# A nanobody against a bacterial ABC-type quaternary amine transporter

Target sequence: MIPVLKNINLDIQQGEFISLVGPSGCGKTTTLRIIADLISPSSGTVLIGGQTPRQARLQRRYGMVFQSAVLYDWRTVIKNVMLPLEIMKLPRQEQLQRAEAMLDMVGLKDYATHYPGQLSGGMQQRVGIARALALKPDILLMDEPFSALDEFTREKLHEDLLQIWQKTHKTIVFVTHNIAEAVYLSDRVCVMSPHPGRISNIIEIGLPRPRNPQAKTSATFSAYVNLVRSSFEGV

Starting nanobody, numbered sequentially like the target rather than by an antibody scheme: QVQLVESGGGLVQAGDSLRLSCAASGRTDSIDIMGWFRQAPGKERERVASILVSDDSTDYADSVKGRFTISRDNAKRTLYLQMNTLKPEDTAVYYCAAGELYFPPYWGQGTQVTVSS

Structure prediction before any mutation:
Amino acid sequence: MIPVLKNINLDIQQGEFISLVGPSGCGKTTTLRIIADLISPSSGTVLIGGQTPRQARLQRRYGMVFQSAVLYDWRTVIKNVMLPLEIMKLPRQEQLQRAEAMLDMVGLKDYATHYPGQLSGGMQQRVGIARALALKPDILLMDEPFSALDEFTREKLHEDLLQIWQKTHKTIVFVTHNIAEAVYLSDRVCVMSPHPGRISNIIEIGLPRPRNPQAKTSATFSAYVNLVRSSFEGV
Amino acid sequence: QVQLVESGGGLVQAGDSLRLSCAASGRTDSIDIMGWFRQAPGKERERVASILVSDDSTDYADSVKGRFTISRDNAKRTLYLQMNTLKPEDTAVYYCAAGELYFPPYWGQGTQVTVSS
Repeated sequence: MIPVLKNINLDIQQGEFISLVGPSGCGKTTTLRIIADLISPSSGTVLIGGQTPRQARLQRRYGMVFQSAVLYDWRTVIKNVMLPLEIMKLPRQEQLQRAEAMLDMVGLKDYATHYPGQLSGGMQQRVGIARALALKPDILLMDEPFSALDEFTREKLHEDLLQIWQKTHKTIVFVTHNIAEAVYLSDRVCVMSPHPGRISNIIEIGLPRPRNPQAKTSATFSAYVNLVRSSFEGV
Repeated sequence: QVQLVESGGGLVQAGDSLRLSCAASGRTDSIDIMGWFRQAPGKERERVASILVSDDSTDYADSVKGRFTISRDNAKRTLYLQMNTLKPEDTAVYYCAAGELYFPPYWGQGTQVTVSS
């Protein structure tokens, strides 16, 4: 079944952290794939830093992290991280240096020669993040990247991702069904509704940067979570 | 977005050679890695060989090194597996796979290779 999307109009600012939230079947993943230029939109216009999805894909500006770790089990951890650099034909010494730096950044320096099957799910996701960052992409696209992980692993990866974002000022598009996750991470939360798939609201999150984990217990955080939740009405 | 169609399977005798082909169609410009996999009855799918599109570097399972050769013809959008000195243990359904970086691979429907005594 091909999802129906109605007038998806989205202008994502450079350096912005934006989340897409909504119930199953609302077109969150389809919208992300349009942004990645993997499928054509039925209608509407998407811009990312003033560029069309096709312009960004042709310039290799994207790194992607999928819901399940999509690592090649026959390659070591470091060779999985090096793969985008091999494809772009960077010098071998530079490939190794970048892959090592990215593994260090995600806390997996000592696992470079391991295979994906020797890692926990959370560790595999960190390898996926390191791989996506290795090209130094301007835009990071994440499709429910933490949904299969336990709560403690997820919270740690939230902080890791925010640290990376803070250091690098990348544009992040983050698909999730978890409202609290979207509010905590994002500058804006884009609420999607199904039947047809559409953007029903865009909520600016005024929580301070850098995010503080203790903010998750604040009244202000709860108010934003409730605002996003109430925006699902009209389904 | 990418369709893969395998051909060239069949029934052969031990010691024979066979060449598998995989035609790729659709949006193939984003494919980064290709490979051959096989699945014998009651076993899990295993990698046979893989090739990087960028530089044609190859990697083989130990069980087929020296006997099988993976290659591709970029102009024809076709992946090949030359299988020499076939053994009964090589009996399986052979699948072509194509990977885009970050995404699950595309799979063909498979072609049966049966190697008899």

Every structure and outcome here came from computational prediction, not from an assay.

## CDR3 and the target's hydrophobic loop residues

Step 1 changed the nanobody's CDR3, with F to L at position 103 and P to E at position 104. Together, the mutations were computed to be favorable. F103 had rested against the target's L38, M64 and F66, whereas the smaller L103 reached only L38 and F66. E104 kept the proline's contact with target V70 but not with F66. A flexible leucine, or a backbone freed from proline, may have fitted better, but the shorter list of contacts did not itself explain the gain. This design became the incumbent, the best so far and the basis for further mutations.

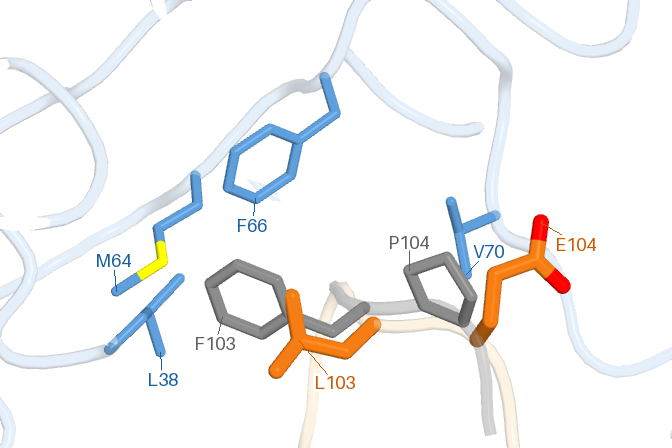
Positions 103 (F to L) and 104 (P to E) beside target L38, M64, F66 and V70, with old side chains gray, new ones orange and target residues blue. Here and below, any dashes link polar atoms that lie close in one sampled model; the text follows the consensus of the predictions, so the two can differ.

Step 2 introduced G to F at position 99, also in CDR3, and was expected to help. Glycine had only grazed the target's Y72, while phenylalanine lay against both Y72 and W74, aromatic residues of a target loop. Elsewhere, binder I33 gained contact with target L83, although binder L52 left target E86 and binder E100 lost a backbone hydrogen bond to Y72. Covering the aromatic surface probably outweighed those losses. F99 was carried forward.

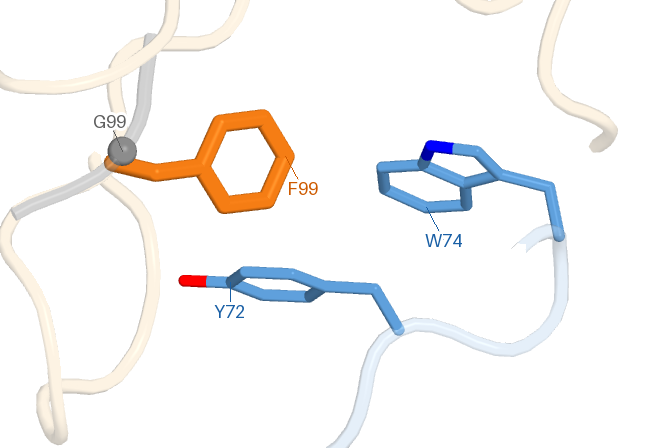
G to F at position 99, with target Y72 and W74.

Step 3 revisited the site with F to I at position 99. This was computed to be favorable, and I99 joined the incumbent. Isoleucine touched the same target residues, Y72 and W74, so the contacts did not explain the difference. The series suggested that this site rewarded hydrophobic bulk without needing an aromatic ring.

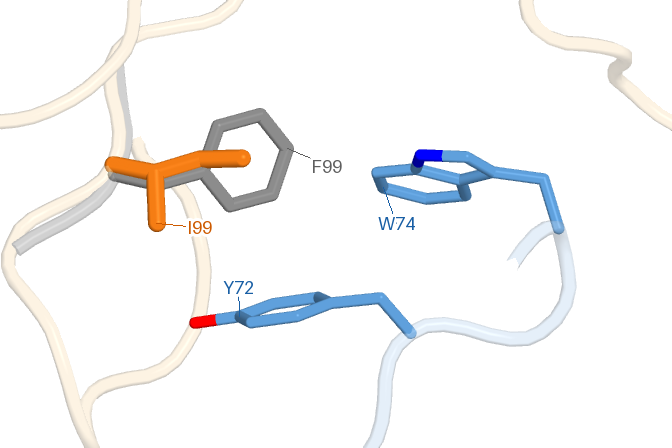
F to I at position 99, with target Y72 and W74.

## CDR1, CDR2 and the target's charged surface

In step 4, CDR1 received R to Q at position 27 and D to N at position 32. The pair was expected to hurt and was discarded. R27 had hydrogen-bonded to the backbone of target L38, despite lying near the like-charged R57, and Q27 found no lasting partner. N32 touched target I87 just as D32 had. New contacts from binder D55 to target K89 and binder P105 to target Y72 did not compensate. Losing the hydrogen bond or the negative charge at position 32 may have mattered, but neither mutation was tested alone.

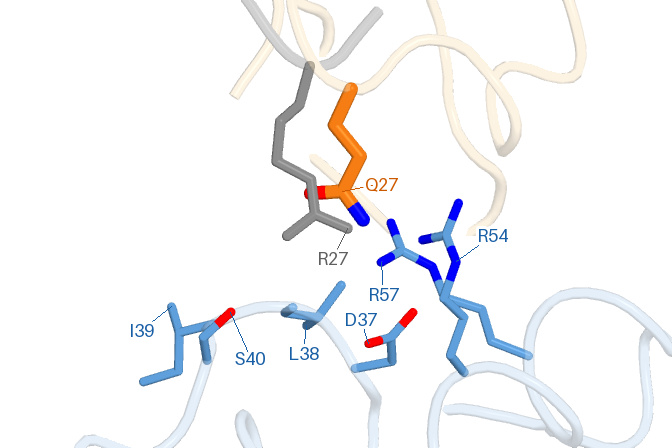
R to Q at position 27, near target D37, L38, R54 and R57.

Step 5 combined S to L at position 30 in CDR1 with D to T at position 55 in CDR2. The combination was computed to be favorable. S30 had scarcely reached the target's helical R57, and D55 had only brushed K89 in a target loop. Their replacements settled against those residues, and binder S54 gained a hydrogen bond to the backbone of target I87. Arginine and lysine have long hydrocarbon stems, which plausibly offered a surface for leucine and for threonine's methyl group. Both mutations were kept.

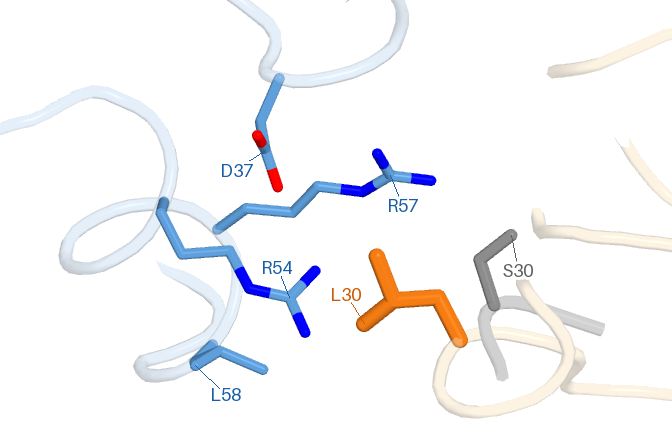
S to L at position 30, with target D37, R54, R57 and L58.

Step 6 made V to L at position 53 and T to S at position 55 in CDR2, plus L to F at position 103. The set was computed to be unfavorable, so the incumbent stayed. Neither residue at position 53 engaged the target consistently. Serine, lacking threonine's methyl group, lost the contact with target K89. F103 added target M64 and a backbone hydrogen bond to target Y72, so extra contacts at one position did not guarantee a better design.

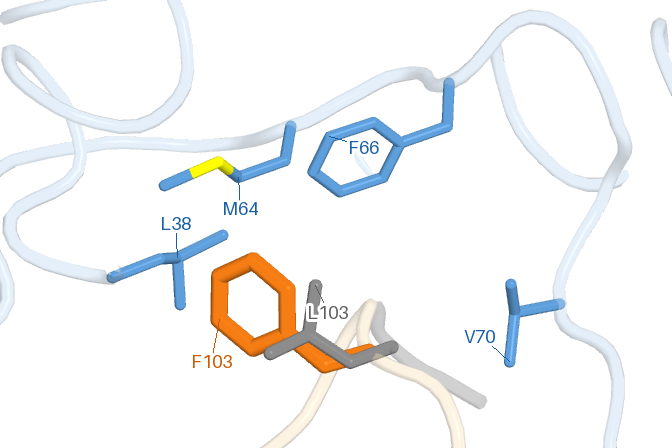
L to F at position 103, with target L38, M64, F66 and V70.

Step 7 tested V to L at position 53 alone. It was computed to be about neutral and was not adopted. Again, neither side chain had a stable target partner. The cost in step 6 therefore probably came from S55, F103 or both.

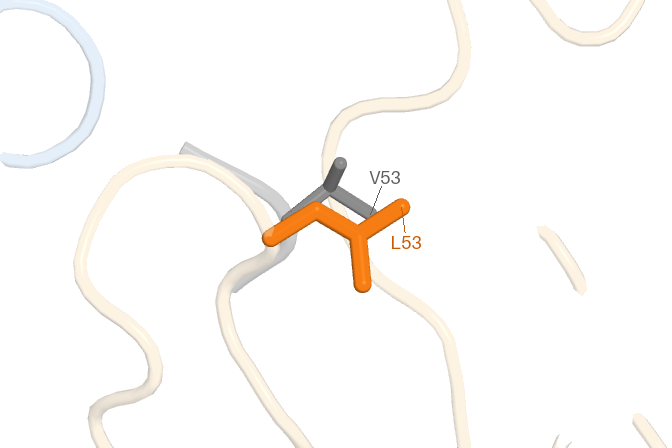
V to L at position 53, with no target residue close enough to be drawn.

## CDR3 between the target's loops, strand and helices

Step 8 paired S to D at position 50 in CDR2 with L to N at position 103. These were expected to make little difference, and the incumbent was retained. S50 had only skimmed target W74, whose ring NH can donate a hydrogen bond, and D50 formed one with that residue. N103 kept target L38 but gave up F66. The backbones of N103 and binder Y102 gained hydrogen bonds to target Y72, and Y102 reached target P84. Polar gains may have offset the lost hydrophobic contact.

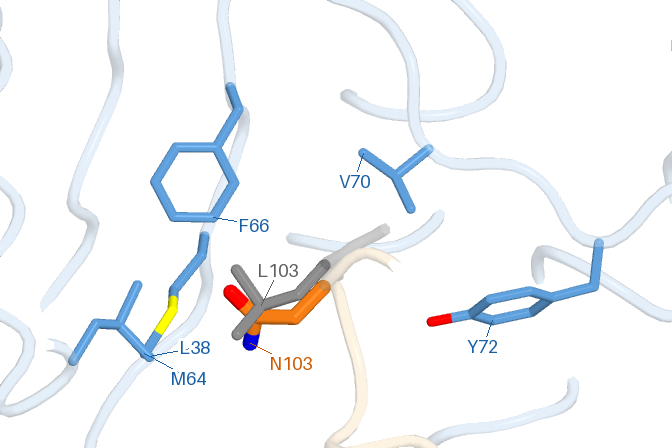
L to N at position 103, with target L38, M64, F66, V70 and Y72.

In step 9, the mutations were L to F at position 103 and E to L at position 104. They were computed to be unfavorable and were dropped. Position 103 traded target L38 for M64 while keeping F66, and position 104 moved from target V70 to L38. The two side chains seemed to have rearranged, so making this stretch more hydrophobic may simply have disturbed its fit.

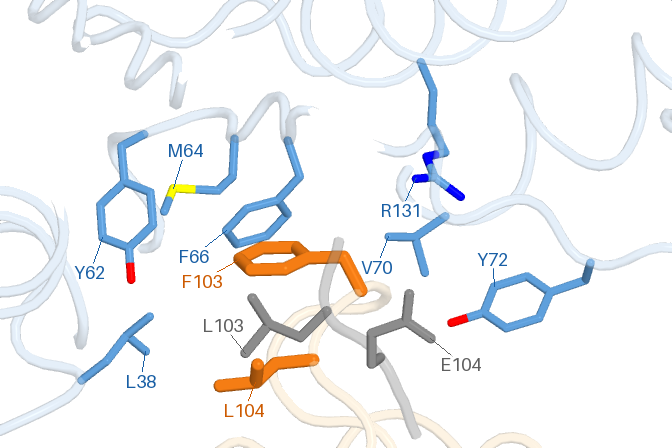
L to F at position 103 and E to L at position 104, with target residues including L38, M64, F66 and V70.

Step 10 brought D to E at position 29 in CDR1, Y to L at position 102 and L to I at position 103. This set was expected to hurt greatly and was rejected. E29 preserved the salt bridge with target R54 and added contact with L58. Y102 had spanned G63 and M64 on a target strand and R131 and A132 on a helix, but leucine reached only M64 and R131. I103 exchanged target F66 for M64. Binder E104 lost target V70, while binder L101 gained target Y72. Removing the broad tyrosine ring was a plausible cause, though it was not isolated.

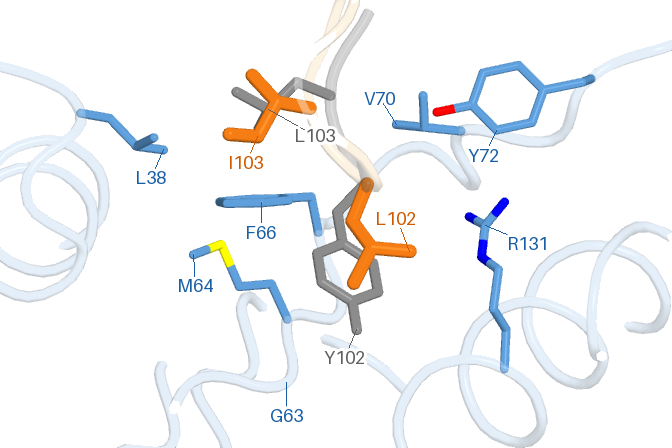
Y to L at position 102 and L to I at position 103, with target residues including L38, G63, M64, F66 and R131.

Step 11 made a single CDR3 mutation, L to G at position 101. It was computed to be strongly unfavorable and was not kept. Leucine had nestled against L83, P84 and I87, a hydrophobic patch on a helical part of the target. Glycine made only glancing contact with target Y72 and I87. The neighboring binder Y102 also shifted, gaining P84 but losing target G63 and A132. L101 thus appeared both to cover its own patch and to hold the loop in position, which a flexible glycine would do poorly.

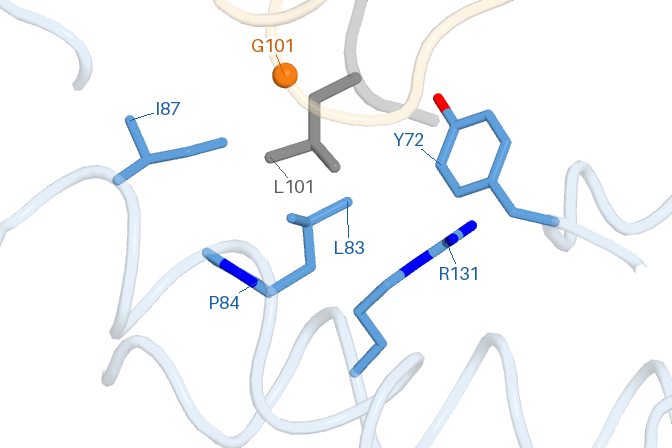
L to G at position 101, with target Y72, L83, P84, I87 and R131.

Step 12 comprised R to K at position 27, E to Q at position 100 and L to V at position 101. The net effect was computed to be roughly neutral, leaving the incumbent unchanged. K27 kept a salt bridge with target D37 but lost the hydrogen bond to its backbone, and remained near the positive R54 and R57. Q100 replaced a salt bridge to R57 with a hydrogen bond. V101 still covered target L83, P84 and I87, suggesting that a smaller aliphatic residue could serve here. Binder Y102 reached P84, and both Y102 and L103 gained backbone hydrogen bonds to target Y72, perhaps masking small losses.

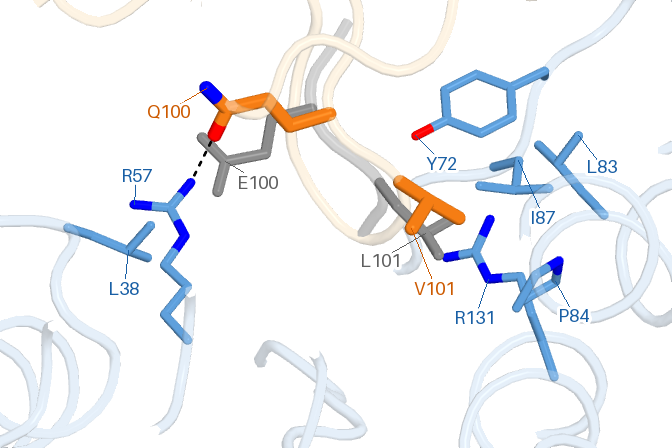
L to V at position 101 and E to Q at position 100, with target residues including R57, L83, P84 and I87.

## CDR1 and the target loop bearing W74 and R75

Step 13 introduced R to P at position 27 and I to E at position 33, both in CDR1, along with V to L at position 53. The combination was expected to help and became the incumbent. Proline gave up arginine's bonds to target D37, but also removed a positive charge near target R54 and R57. Position 33 exchanged a hydrophobic contact with target L83 for a salt bridge with R75. L53 still had no regular partner. Binder L52 gained target I87, and binder E100 and Y102 formed backbone hydrogen bonds to target Y72. Since L53 alone had been neutral, better charge matching by CDR1 was a reasonable inference, although positions 27 and 33 could not be separated.

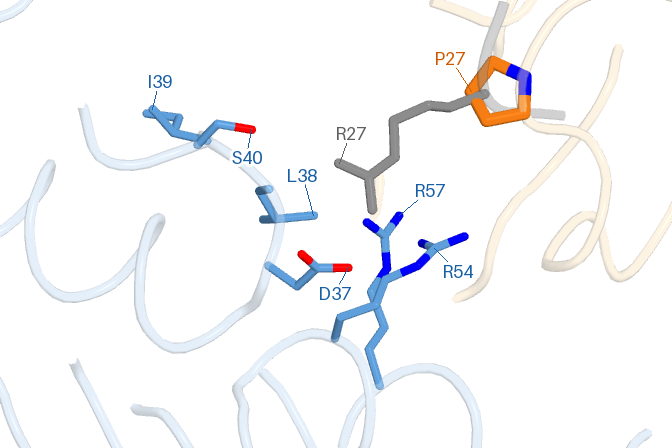
R to P at position 27, near target D37, L38, R54 and R57.

Step 14 was E to Y at position 33, which was expected to hurt substantially. Tyrosine lay against target W74 and hydrogen-bonded to it, but the salt bridge with R75 disappeared. A new bridge from binder D29 to target R54 did not rescue the design. This single mutation suggested that pairing with R75 was worth more than aromatic contact with W74, and E33 stayed.

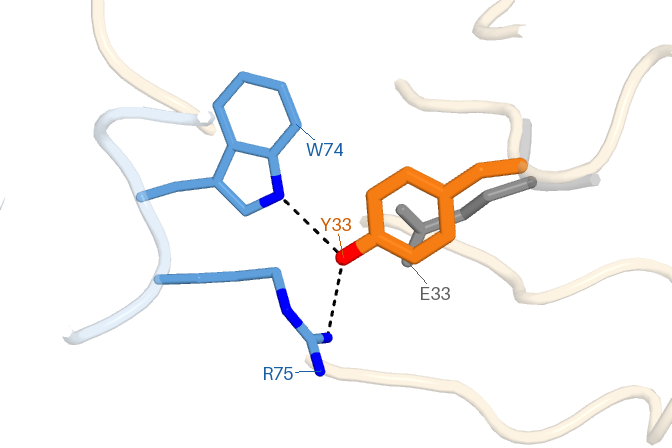
E to Y at position 33, with target W74 and R75.

Step 15 restored three starting residues: E to I at position 33, T to D at position 55 and L to F at position 103. The result was computed to be highly unfavorable and was set aside. I33 returned to target L83 at the expense of the R75 salt bridge, and D55 hardly reached target K89. F103 added target M64, and binder D29 bridged to target R54. Meanwhile, binder L30 lost target L58, and binder E100 lost its backbone hydrogen bond to target Y72. The loss agreed with the value of E33, but could not be assigned to one mutation.

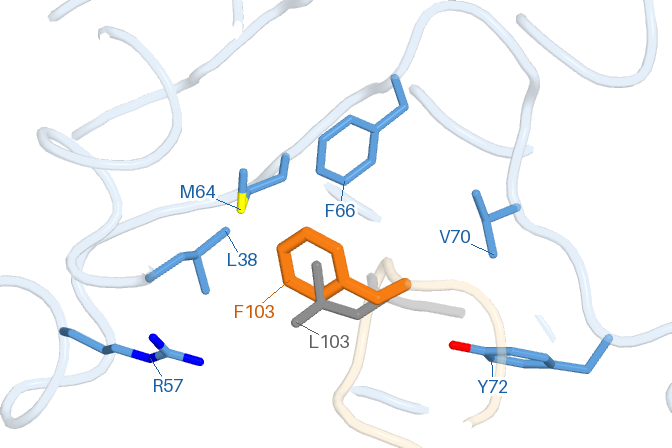
L to F at position 103, with target residues including L38, M64, F66 and Y72.

## The center of CDR3

Step 16 combined L to F at position 101 with Y to R at position 102. The pair was expected to hurt severely and was discarded. The model could not place this variant reliably, so there were no new contacts to interpret. L101 had fitted against target L83, P84 and I87, and Y102 against G63, M64, R131 and A132. Phenylalanine might have crowded the first site, or arginine might have been repelled by R131, but both ideas remained conjecture.

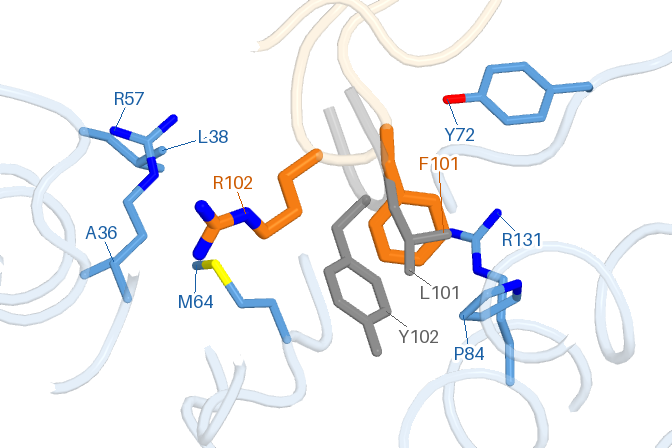
Y to R at position 102 and L to F at position 101, with target residues including M64, Y72, P84 and R131.

## What the predictions favored

The best design was the incumbent from step 13. Its mutations were computed to be strongly favorable relative to the start, and its interface was predicted with confidence.

Final sequence: QVQLVESGGGLVQAGDSLRLSCAASGPTDLIDEMGWFRQAPGKERERVASILLSTDSTDYADSVKGRFTISRDNAKRTLYLQMNTLKPEDTAVYYCAAIELYLEPYWGQGTQVTVSS

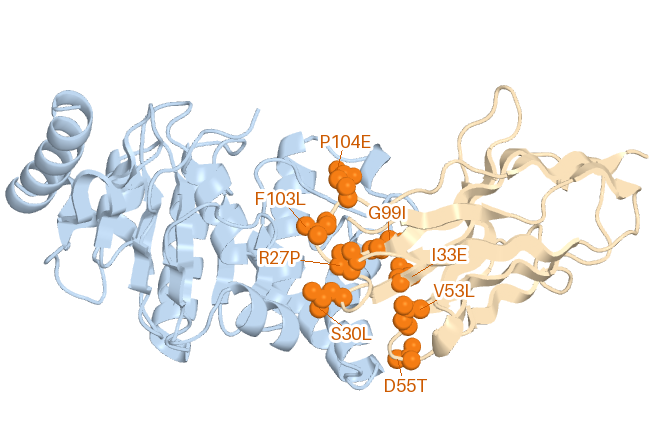
The final complex, with the target pale blue, the binder pale orange and side chains that differ from the start as orange spheres.

The predictions favored a largely hydrophobic CDR3. Binder I99 covered target Y72 and W74, an aliphatic residue at position 101 met L83, P84 and I87, and Y102 spanned G63, M64, R131 and A132. Binder L103 lay against target L38 and F66, with E104 beside V70. The CDR3 backbone hydrogen-bonded to target Y72, while the unvaried framework residues F37 and R47 flanked target W74.

Around this core, the favored design met the target's arginines with acidic side chains: binder E33 with R75, D32 with R60 and E100 with R57. Of these, E33 had the most direct support. Binder L30 and T55 offered nonpolar surface to target R57 and K89, whereas position 53 accepted valine or leucine.

The predictions argued against glycine at position 101 and against giving up the acid at position 33. More tentatively, because these mutations never came alone, they disfavored replacing Y102, putting serine or aspartate at position 55, and placing phenylalanine at position 103.